On one strand of this target sits a tryptophan, a broad, flat, greasy side chain that a binder can cover. The target is the PRC-barrel domain-containing protein from Capillimicrobium parvum, and the binder is a small helical protein. Every structure and every outcome below is a model's prediction; nothing here has been measured in an experiment.

Target sequence: MVVSQRHREWIGHRVDDQHGVRIGTVEEVFIDPETTLTWILVAMGRFTRRHTLVPVRDVVPGDSRLWMPIERSDVTSAPRATGRDAWQRGSFRSLLYRHYGLTGLPRRRGASAATAS

Starting binder sequence: EKEKLKKALQEVLEKLRKLFKKKGDEAMDEALNFLEKLVGGFESVEELEKRTNRYFNIMARIIKEKGWEDARPEYEKLRKEFEKKVEEYLKKQ

A model of the two together, with the target as the first chain:
């Protein structure tokens, strides 16, 4: 995954689930060059030492907040990122896609799809 | 059939759009945009039911946080009307 040049204004925004339960705060925005799917790096907890990637599909932005059509429990049970290098591993990304039910997305096996967009 | 359901649901969403049009809220407008897109392009009524429920939950939370108690009764009526039409279609299968 690579840093997205889109949605930079989301960094620092609060992320809530569909019921208004706080998930965390946006720390970074990534795009997966193979699927073109956007992911947000969410810092969870008061000290932001826990990180997870949440897929940006059908996000409702507004009032310096992102509303996700998911439940907080879907996020807390997801594979956790233990540093910036976690999402560079294909095995970790595969676990994320399986967890969020996104394995059916078309994959672009090109060498540099992210930079070409 | 699905086309009749689609038209009936679009009528409900039109009423929801009118209900919140004057509020001018970005998040509510975007949630309505997603609902309209889902109703306009669904293949599975079961999938439609699941996805629309999520956006209705977001809308209900927005109403609560904005303090739009004037709109809440009509919103709940329209949401129940939407859910009833979907449920009735699924029962006829």
């Amino acid at each position: 995954m690579v840093v997205s040049q889109r949605h930079r204004e989301w960094i620092g925004h609060r992320v809530d689930d569909q019921h208004g339960v706080r998930i965390g705060t946006v720390e970074e925005v990534f795009i997966d060059p193979e699927t073109t799917l956007t992911w947000i790096l969410v810092a969870m907890g008061r000290f932001t030492r826990r990180h997870t990637l949440v897929p940006v599909r059908d996000v409702v932005p507004g009032d310096s907040r992102l509303w996700m059509p998911i439940e907080r429990s879907d996020v807390t049970s997801a594979p956790r990122a233990t540093g910036r290098d976690a999402w560079q591993r294909g095995s970790f990304r595969s676990l994320l896609y399986r967890h969020y039910g996104l394995t059916g997305l078309p994959r672009r096996r090109g060498a540099s799809a992210a930079t070409a967009s | 059939e699905k086309e009749k359901l689609k038209k009936a649901l679009q009528e409900v969403l039109e009423k929801l759009r009118k209900l919140f049009k004057k509020k001018g809220d970005e998040a509510m407008d975007e949630a309505l945009n997603f609902l309209e897109k889902l109703v306009g392009g669904f293949e599975s009524v079961e999938e439609l039911e699941k996805r629309t429920n999520r956006y209705f939950n977001i809308m209900a939370r927005i109403i609560k946080e904005k303090g739009w108690e004037d709109a809440r009764p009509e919103y709940e009526k329209l949401r129940k009307e939407f859910e009833k039409k979907v449920e009735e279609y699924l029962k006829k299968q």

That tryptophan is W67. Around it on the target lie V60, P61 and P69, also nonpolar, and a loop made of Q18, H19 and G20. Charges ring the patch: D58 and D63 are negative, R57 and R65 positive. The binder faces this site with its second and third helices. Each mutant below is built on the current lead, which at first is the starting binder. Try to guess each outcome before reading it.

## Mutant 1: D25S and A27T

Binder D25 sits in a loop near target D63, a pairing of like charges. Binder A27, on helix 2, lightly touches V60, P61, G62 and W67. The mutations put serine at 25 and threonine at 27.

Introduced into the current lead, D25S and A27T are predicted to produce almost no net change in binding to the target. S25 makes no lasting contact, while T27 packs against G62. Perhaps easing the charge clash matters little when serine offers nothing in its place. The starting binder remains the lead.

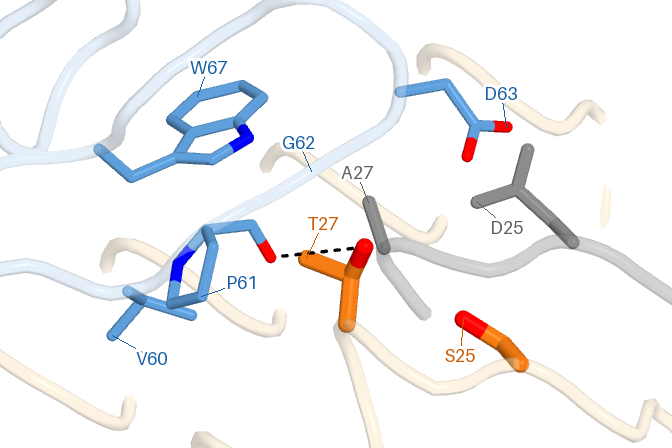
Close-up of D25S and A27T near target residues V60, P61, G62, D63 and W67, with the old side chains gray, the new ones orange and the target's residues blue. Only one of the repeated predictions is pictured each time, with dashes for its possible hydrogen bonds; the text counts only contacts that most of the models share.

## Mutant 2: E26I and I58V

E26, on helix 2, only grazes target D63. I58, on helix 3, is more central: its backbone hydrogen-bonds to the backbone of Q18, and its side chain packs against Q18, W67 and P69. The mutations are E26I and I58V.

Against the current lead, this pair likely loses on binding, by a wide margin. The model cannot place the mutant reliably, so there are no new contacts to interpret. Valine is smaller than isoleucine and may cover the nonpolar patch less well, but E26I changed too. The lead stays as it was.

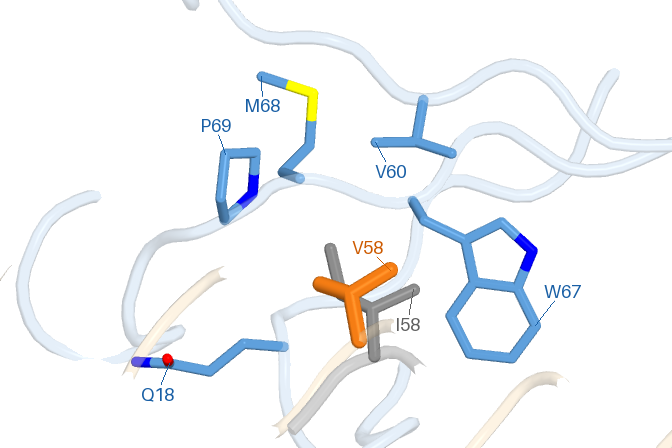
Close-up of I58V near target residues Q18, V60, W67, M68 and P69.

## Mutant 3: F34N and R61N

F34, on helix 2, packs against target D58, V59 and V60. R61, on helix 3, lies against H19, G20 and W67. Both become asparagine.

Honestly, the F34N and R61N mutant looks like an improvement in predicted binding. The N34 side chain now hydrogen-bonds to the backbone of V59. The N61 side chain does the same with the backbone of Q18, while still packing on H19 and W67. Binder E26 also comes to rest on G62. A fair inference is that small polar side chains suit the exposed backbone here, though the two mutations share the credit. This mutant becomes the current lead.

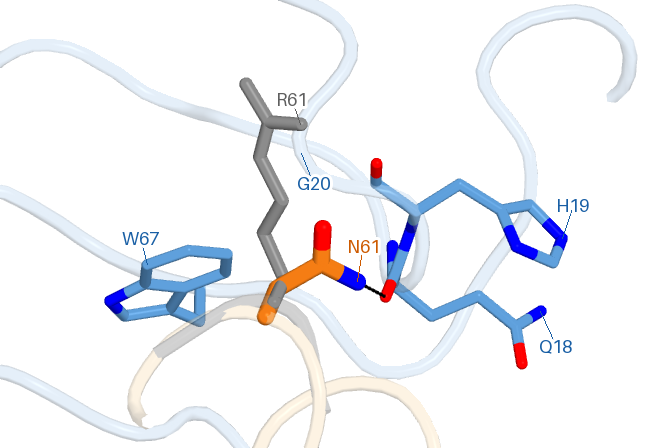
Close-up of R61N near target residues Q18, H19, G20 and W67.

## Mutant 4: L13A and Y55L

L13, on helix 1, has no steady contact with the target. Y55, on helix 3, hydrogen-bonds to D58, both to its backbone and to its side chain, and packs on D58 and V60. The mutations are L13A and Y55L.

The likely effect of L13A with Y55L is that binding gets much weaker. The modelled pose is too uncertain to read contacts from. Leucine cannot form tyrosine's side-chain hydrogen bonds, but with L13A alongside, this result cannot show whether that matters. The lead is unchanged.

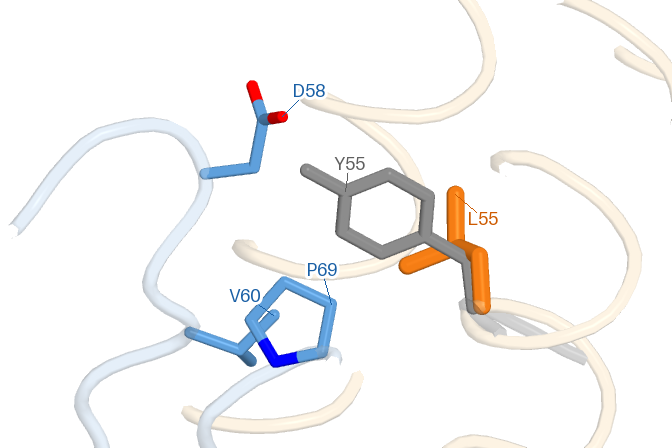
Close-up of Y55L, laid onto the earlier design's pose, near target residues D58, V60 and P69.

## Mutant 5: Y55I and N57S

Y55 still holds D58 and V60 as just described. N57, also on helix 3, hydrogen-bonds to target Q18 and packs against it. The mutations are Y55I and N57S.

For the variant with Y55I and N57S, the predicted affinity change is a large loss. The binder settles into a different pose, in which I55 touches only V60 and S57 has no steady partner. Serine is shorter than asparagine, which may be why the hold on Q18 goes. The lead carries on.

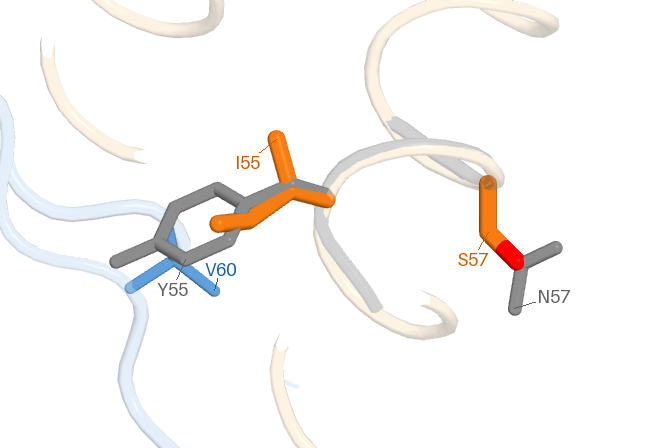
Close-up of Y55I and N57S, with the old binder laid onto the new pose, near target residue V60.

## Mutant 6: N57K and I58R

These neighbors on helix 3 both meet the target: N57 bonds to Q18, and I58 packs against Q18, W67 and P69. The mutations, N57K and I58R, give each a long, positively charged side chain.

Introduced into the current lead, N57K and I58R are predicted to produce a large loss in binding to the target. No trustworthy pose emerges, so the contacts cannot explain it. A likely factor is that arginine's charge is a poor match for W67 and P69. The lead holds.

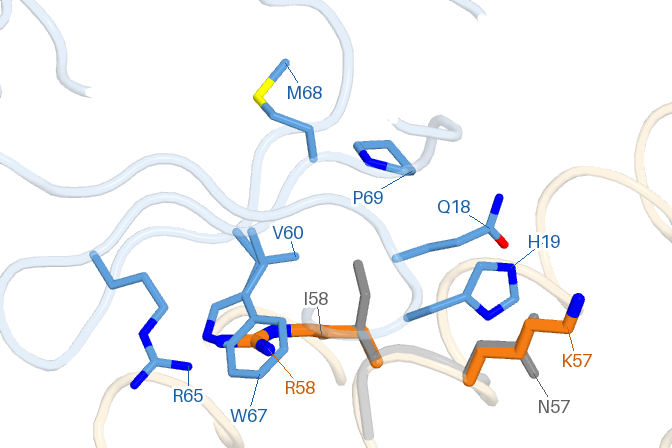
Close-up of N57K and I58R, laid onto the earlier design's pose, near target residues Q18, H19, V60, R65, W67, M68 and P69.

## Mutant 7: D25S, A31V and Y55M

D25 again sits near like-charged D63. A31, on helix 2, packs on target V60, and Y55 holds D58 and V60. The mutations are D25S, A31V and Y55M.

Against the current lead, this triple mutant likely loses on binding. The pose changes: V31 now meets W67, M55 packs on V60 and W67, and S25 touches nothing steadily. One inference is that added bulk at 31 disturbs the fit, but three mutations came together. The lead stays.

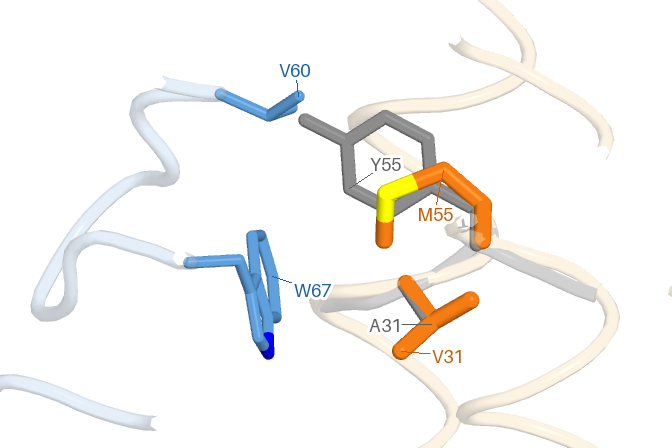
Close-up of A31V and Y55M, with the old binder laid onto the new pose, near target residues V60 and W67.

## Mutant 8: R54A and I62L

Both positions are on helix 3. R54 packs against target Q18 and P69, and I62 packs against W67. The mutations are R54A and I62L.

Honestly, the R54A and I62L mutant looks like a large improvement in predicted binding. Yet A54 still packs on Q18 and P69, and L62 still packs on W67. Elsewhere, E26 no longer sits near like-charged D63, and Y55 loses its bond to the backbone of D58. Removing a charge beside nonpolar P69 may help, but the contacts alone do not account for so large a gain. This mutant is the new current lead.

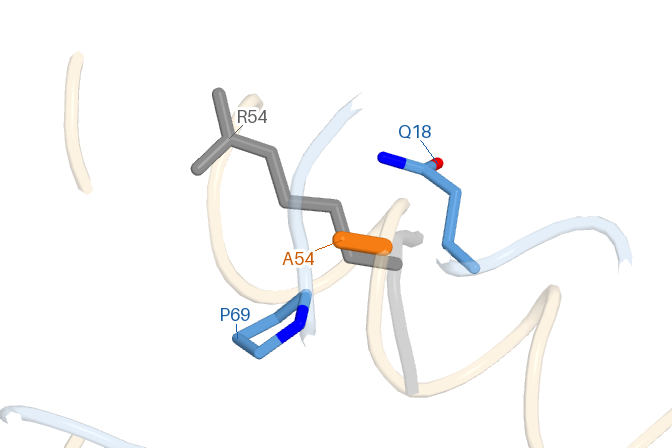
Close-up of R54A near target residues Q18 and P69.

## Mutant 9: A31M and R51Y

A31 packs on V60. R51, on helix 3, forms a salt bridge with target D58, although like-charged R57 is close by. The mutations are A31M and R51Y.

The likely effect of A31M with R51Y is that binding gets much weaker. The pose shifts. M31 packs on V60 and W67, Y51 finds no steady contact, and both Y55 and I58 come away from P69. Tyrosine has no positive charge to offer D58, a plausible part of the loss. The lead is kept.

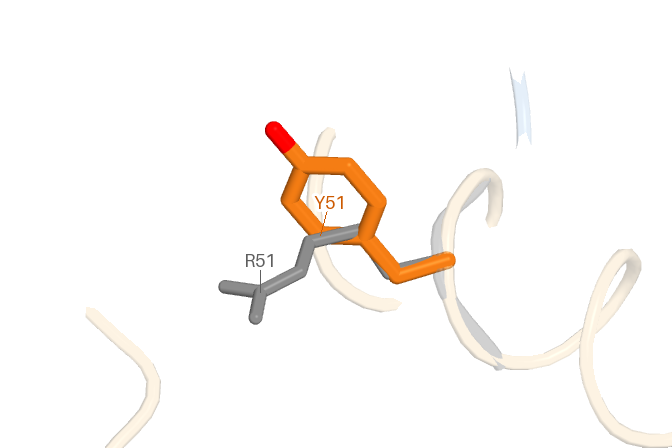
Close-up of R51Y, with the old binder laid onto the new pose and no target residue close enough to be drawn.

## Mutant 10: N61Q and E65A

N61 hydrogen-bonds to the backbone of Q18 and packs on W67. E65, one turn further along helix 3, forms a salt bridge with target R65 and also packs on W67. The mutations are N61Q and E65A.

For the variant with N61Q and E65A, the predicted affinity change is a loss. Q61 bonds instead to the backbone of H19 and packs on H19 and G20, while A65 touches nothing steadily. Alanine has no charge to pair with R65, which probably contributes. The lead does not change.

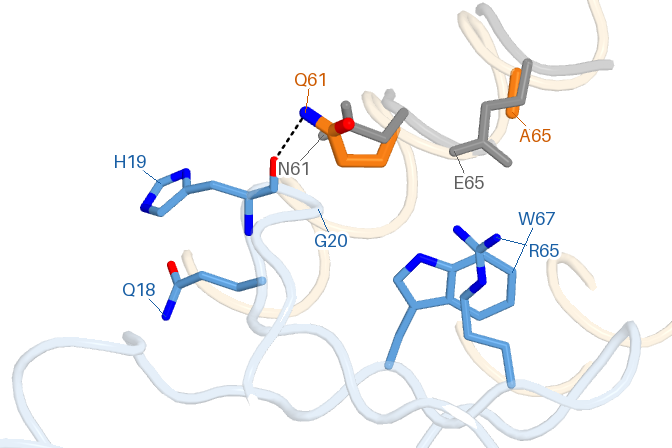
Close-up of N61Q and E65A near target residues Q18, H19, G20, R65 and W67.

## Mutant 11: E30R and R51E

E30, on helix 2, packs on target P61, and R51 bridges to D58. The mutations, E30R and R51E, reverse both charges.

Introduced into the current lead, E30R and R51E are predicted to produce a large loss in binding to the target. R30 packs on V60 and P61, but E51 has only a faint contact with R57. N34 loses its bond to the backbone of V59, and L62 leaves W67. A negative charge at 51 would be expected to repel D58. The lead remains.

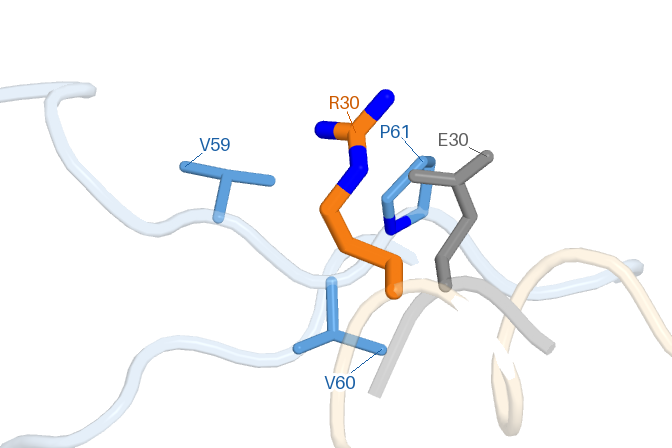
Close-up of E30R near target residues V59, V60 and P61.

## Mutant 12: I58V and L62I

I58 now packs against Q18, V60, W67 and P69, with L62 beside it on W67. The mutations are I58V and L62I, both modest on paper.

Against the current lead, this pair likely loses on binding, and heavily. V58 keeps Q18, V60 and W67 but gives up P69, and I62 has only a slight touch on W67. The smaller valine may simply cover less of the patch. The lead survives.

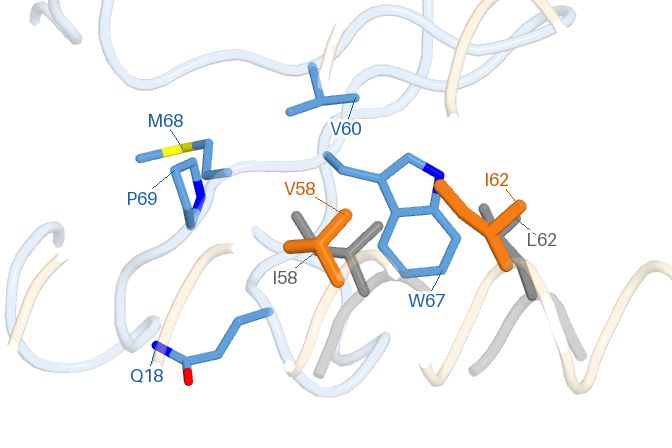
Close-up of I58V and L62I near target residues Q18, V60, W67, M68 and P69.

## Mutant 13: D25R, A27F and N34W

D25 sits near D63, A27 lightly touches V60, P61 and G62, and the N34 side chain bonds to the backbone of V59. The mutations are D25R, A27F and N34W.

Honestly, the D25R, A27F and N34W mutant looks like a large step backward in predicted binding. R25 finds no steady partner, even with D63 nearby. F27 packs on G62 and D63, W34 packs on R57 and D58, and E65 loses W67. Two bulky aromatics may crowd this side of the interface. The lead stands.

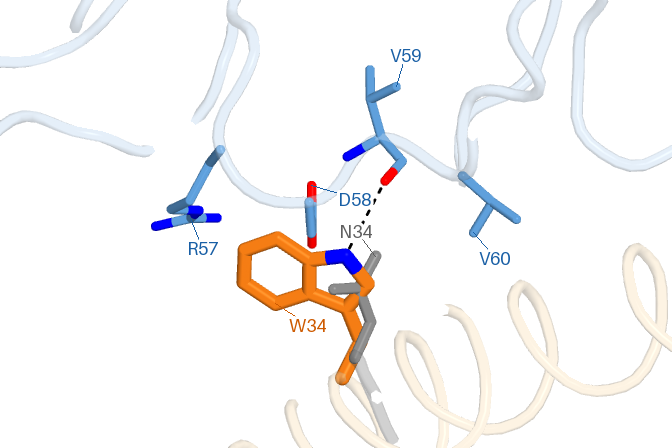
Close-up of N34W near target residues R57, D58, V59 and V60.

## Mutant 14: R51K and E65D

R51 bridges to D58; E65 bridges to R65 and packs on W67. The mutations, R51K and E65D, preserve both charges.

The likely effect of R51K with E65D is that binding gets weaker. K51 makes no steady contact. D65 keeps the bridge to R65 but no longer packs on W67, perhaps because aspartate is shorter. N34 and Y55 each gain a bond to the backbone of D58, without rescuing the prediction. The lead is retained.

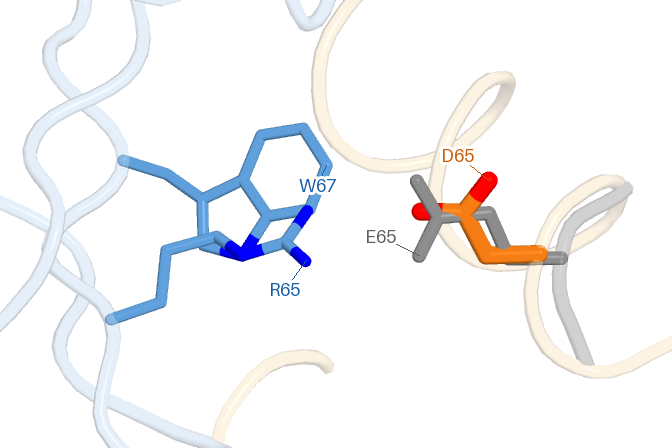
Close-up of E65D near target residues R65 and W67.

## Mutant 15: A27T, E43V and Y55L

A27 makes its light contacts with V60, P61 and G62. E43, in a loop, has no steady contact. Y55 hydrogen-bonds to D58 and packs on D58, V60 and P69. The mutations are A27T, E43V and Y55L.

For the variant with A27T, E43V and Y55L, the predicted affinity change is a gain. T27 packs on G62, V43 still touches nothing, and L55 packs only on D58. Meanwhile N34 adds a bond to the backbone of D58 and packs on it, as does binder L38. Those new contacts may offset what tyrosine gave up, but no single mutation can claim the gain. This mutant becomes the current lead.

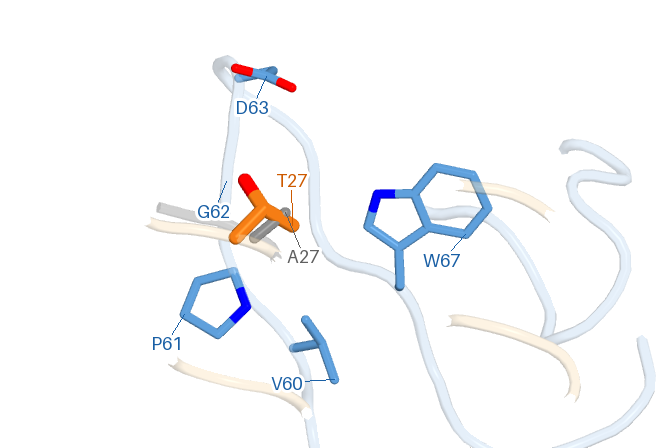
Close-up of A27T near target residues V60, P61, G62, D63 and W67.

## Mutant 16: A54E and E65K

A54 packs on P69, and E65 pairs with R65 while covering W67. The mutations are A54E and E65K.

Introduced into the current lead, A54E and E65K are predicted to produce a large loss in binding to the target. The pose is not reliable enough to show new contacts. Lysine at 65 would set a positive charge against R65, a likely source of trouble. The lead is untouched.

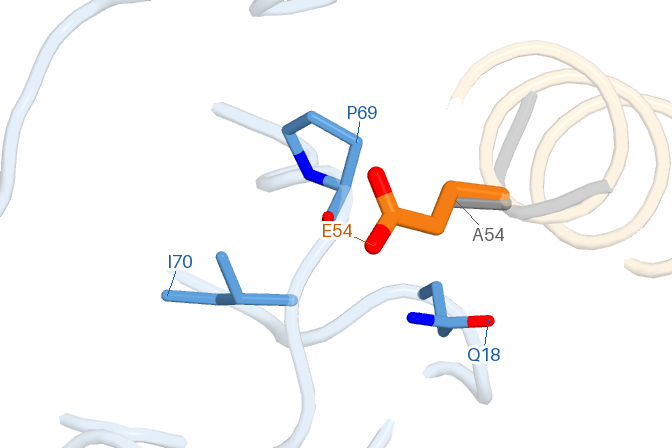
Close-up of A54E, laid onto the earlier design's pose, near target residues Q18, P69 and I70.

## The best design, and what this target wants

The overall best is mutant 15, which combines F34N and R61N, then R54A and I62L, then A27T, E43V and Y55L. It is predicted to bind far better than the starting binder, with a confidently modelled interface.

Final binder sequence: EKEKLKKALQEVLEKLRKLFKKKGDETMDEALNNLEKLVGGFVSVEELEKRTNALFNIMANLIKEKGWEDARPEYEKLRKEFEKKVEEYLKKQ

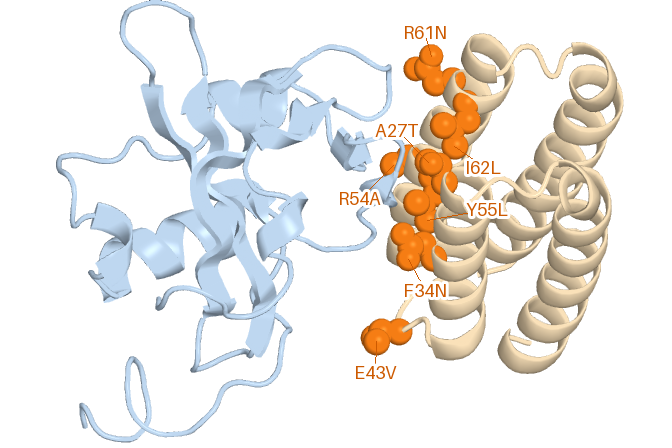
The whole final complex, with the target pale blue, the binder pale orange and the side chains that differ from the start shown as orange spheres.

The predictions favor a nonpolar center on helix 3. Isoleucine at 58 covers W67, V60 and P69, and every mutant that replaced it, with valine or arginine, lost. Leucine at 62 adds to the cover on W67. At 54, small, uncharged alanine looks better suited to P69 than arginine or glutamate.

Around that center, they favor matched charges of the right length. Arginine at 51 faces D58, and glutamate at 65 both pairs with R65 and packs on W67. Even same-charge swaps at these two positions lost, though they were tried together. Asparagine is favored at 57, 61 and 34, where it can bond to Q18 or to the target's backbone.

On helix 2, small side chains look safest: alanine at 31, and alanine or threonine at 27. Position 55 remains open, since leucine appeared in both a losing and a winning mutant.

What to avoid, on these predictions, is charge against W67 and P69, like charges facing D58 or R65, and extra bulk on helix 2. Most of these mutations were tested in company, so each lesson is a well-founded guess, best checked one mutation at a time.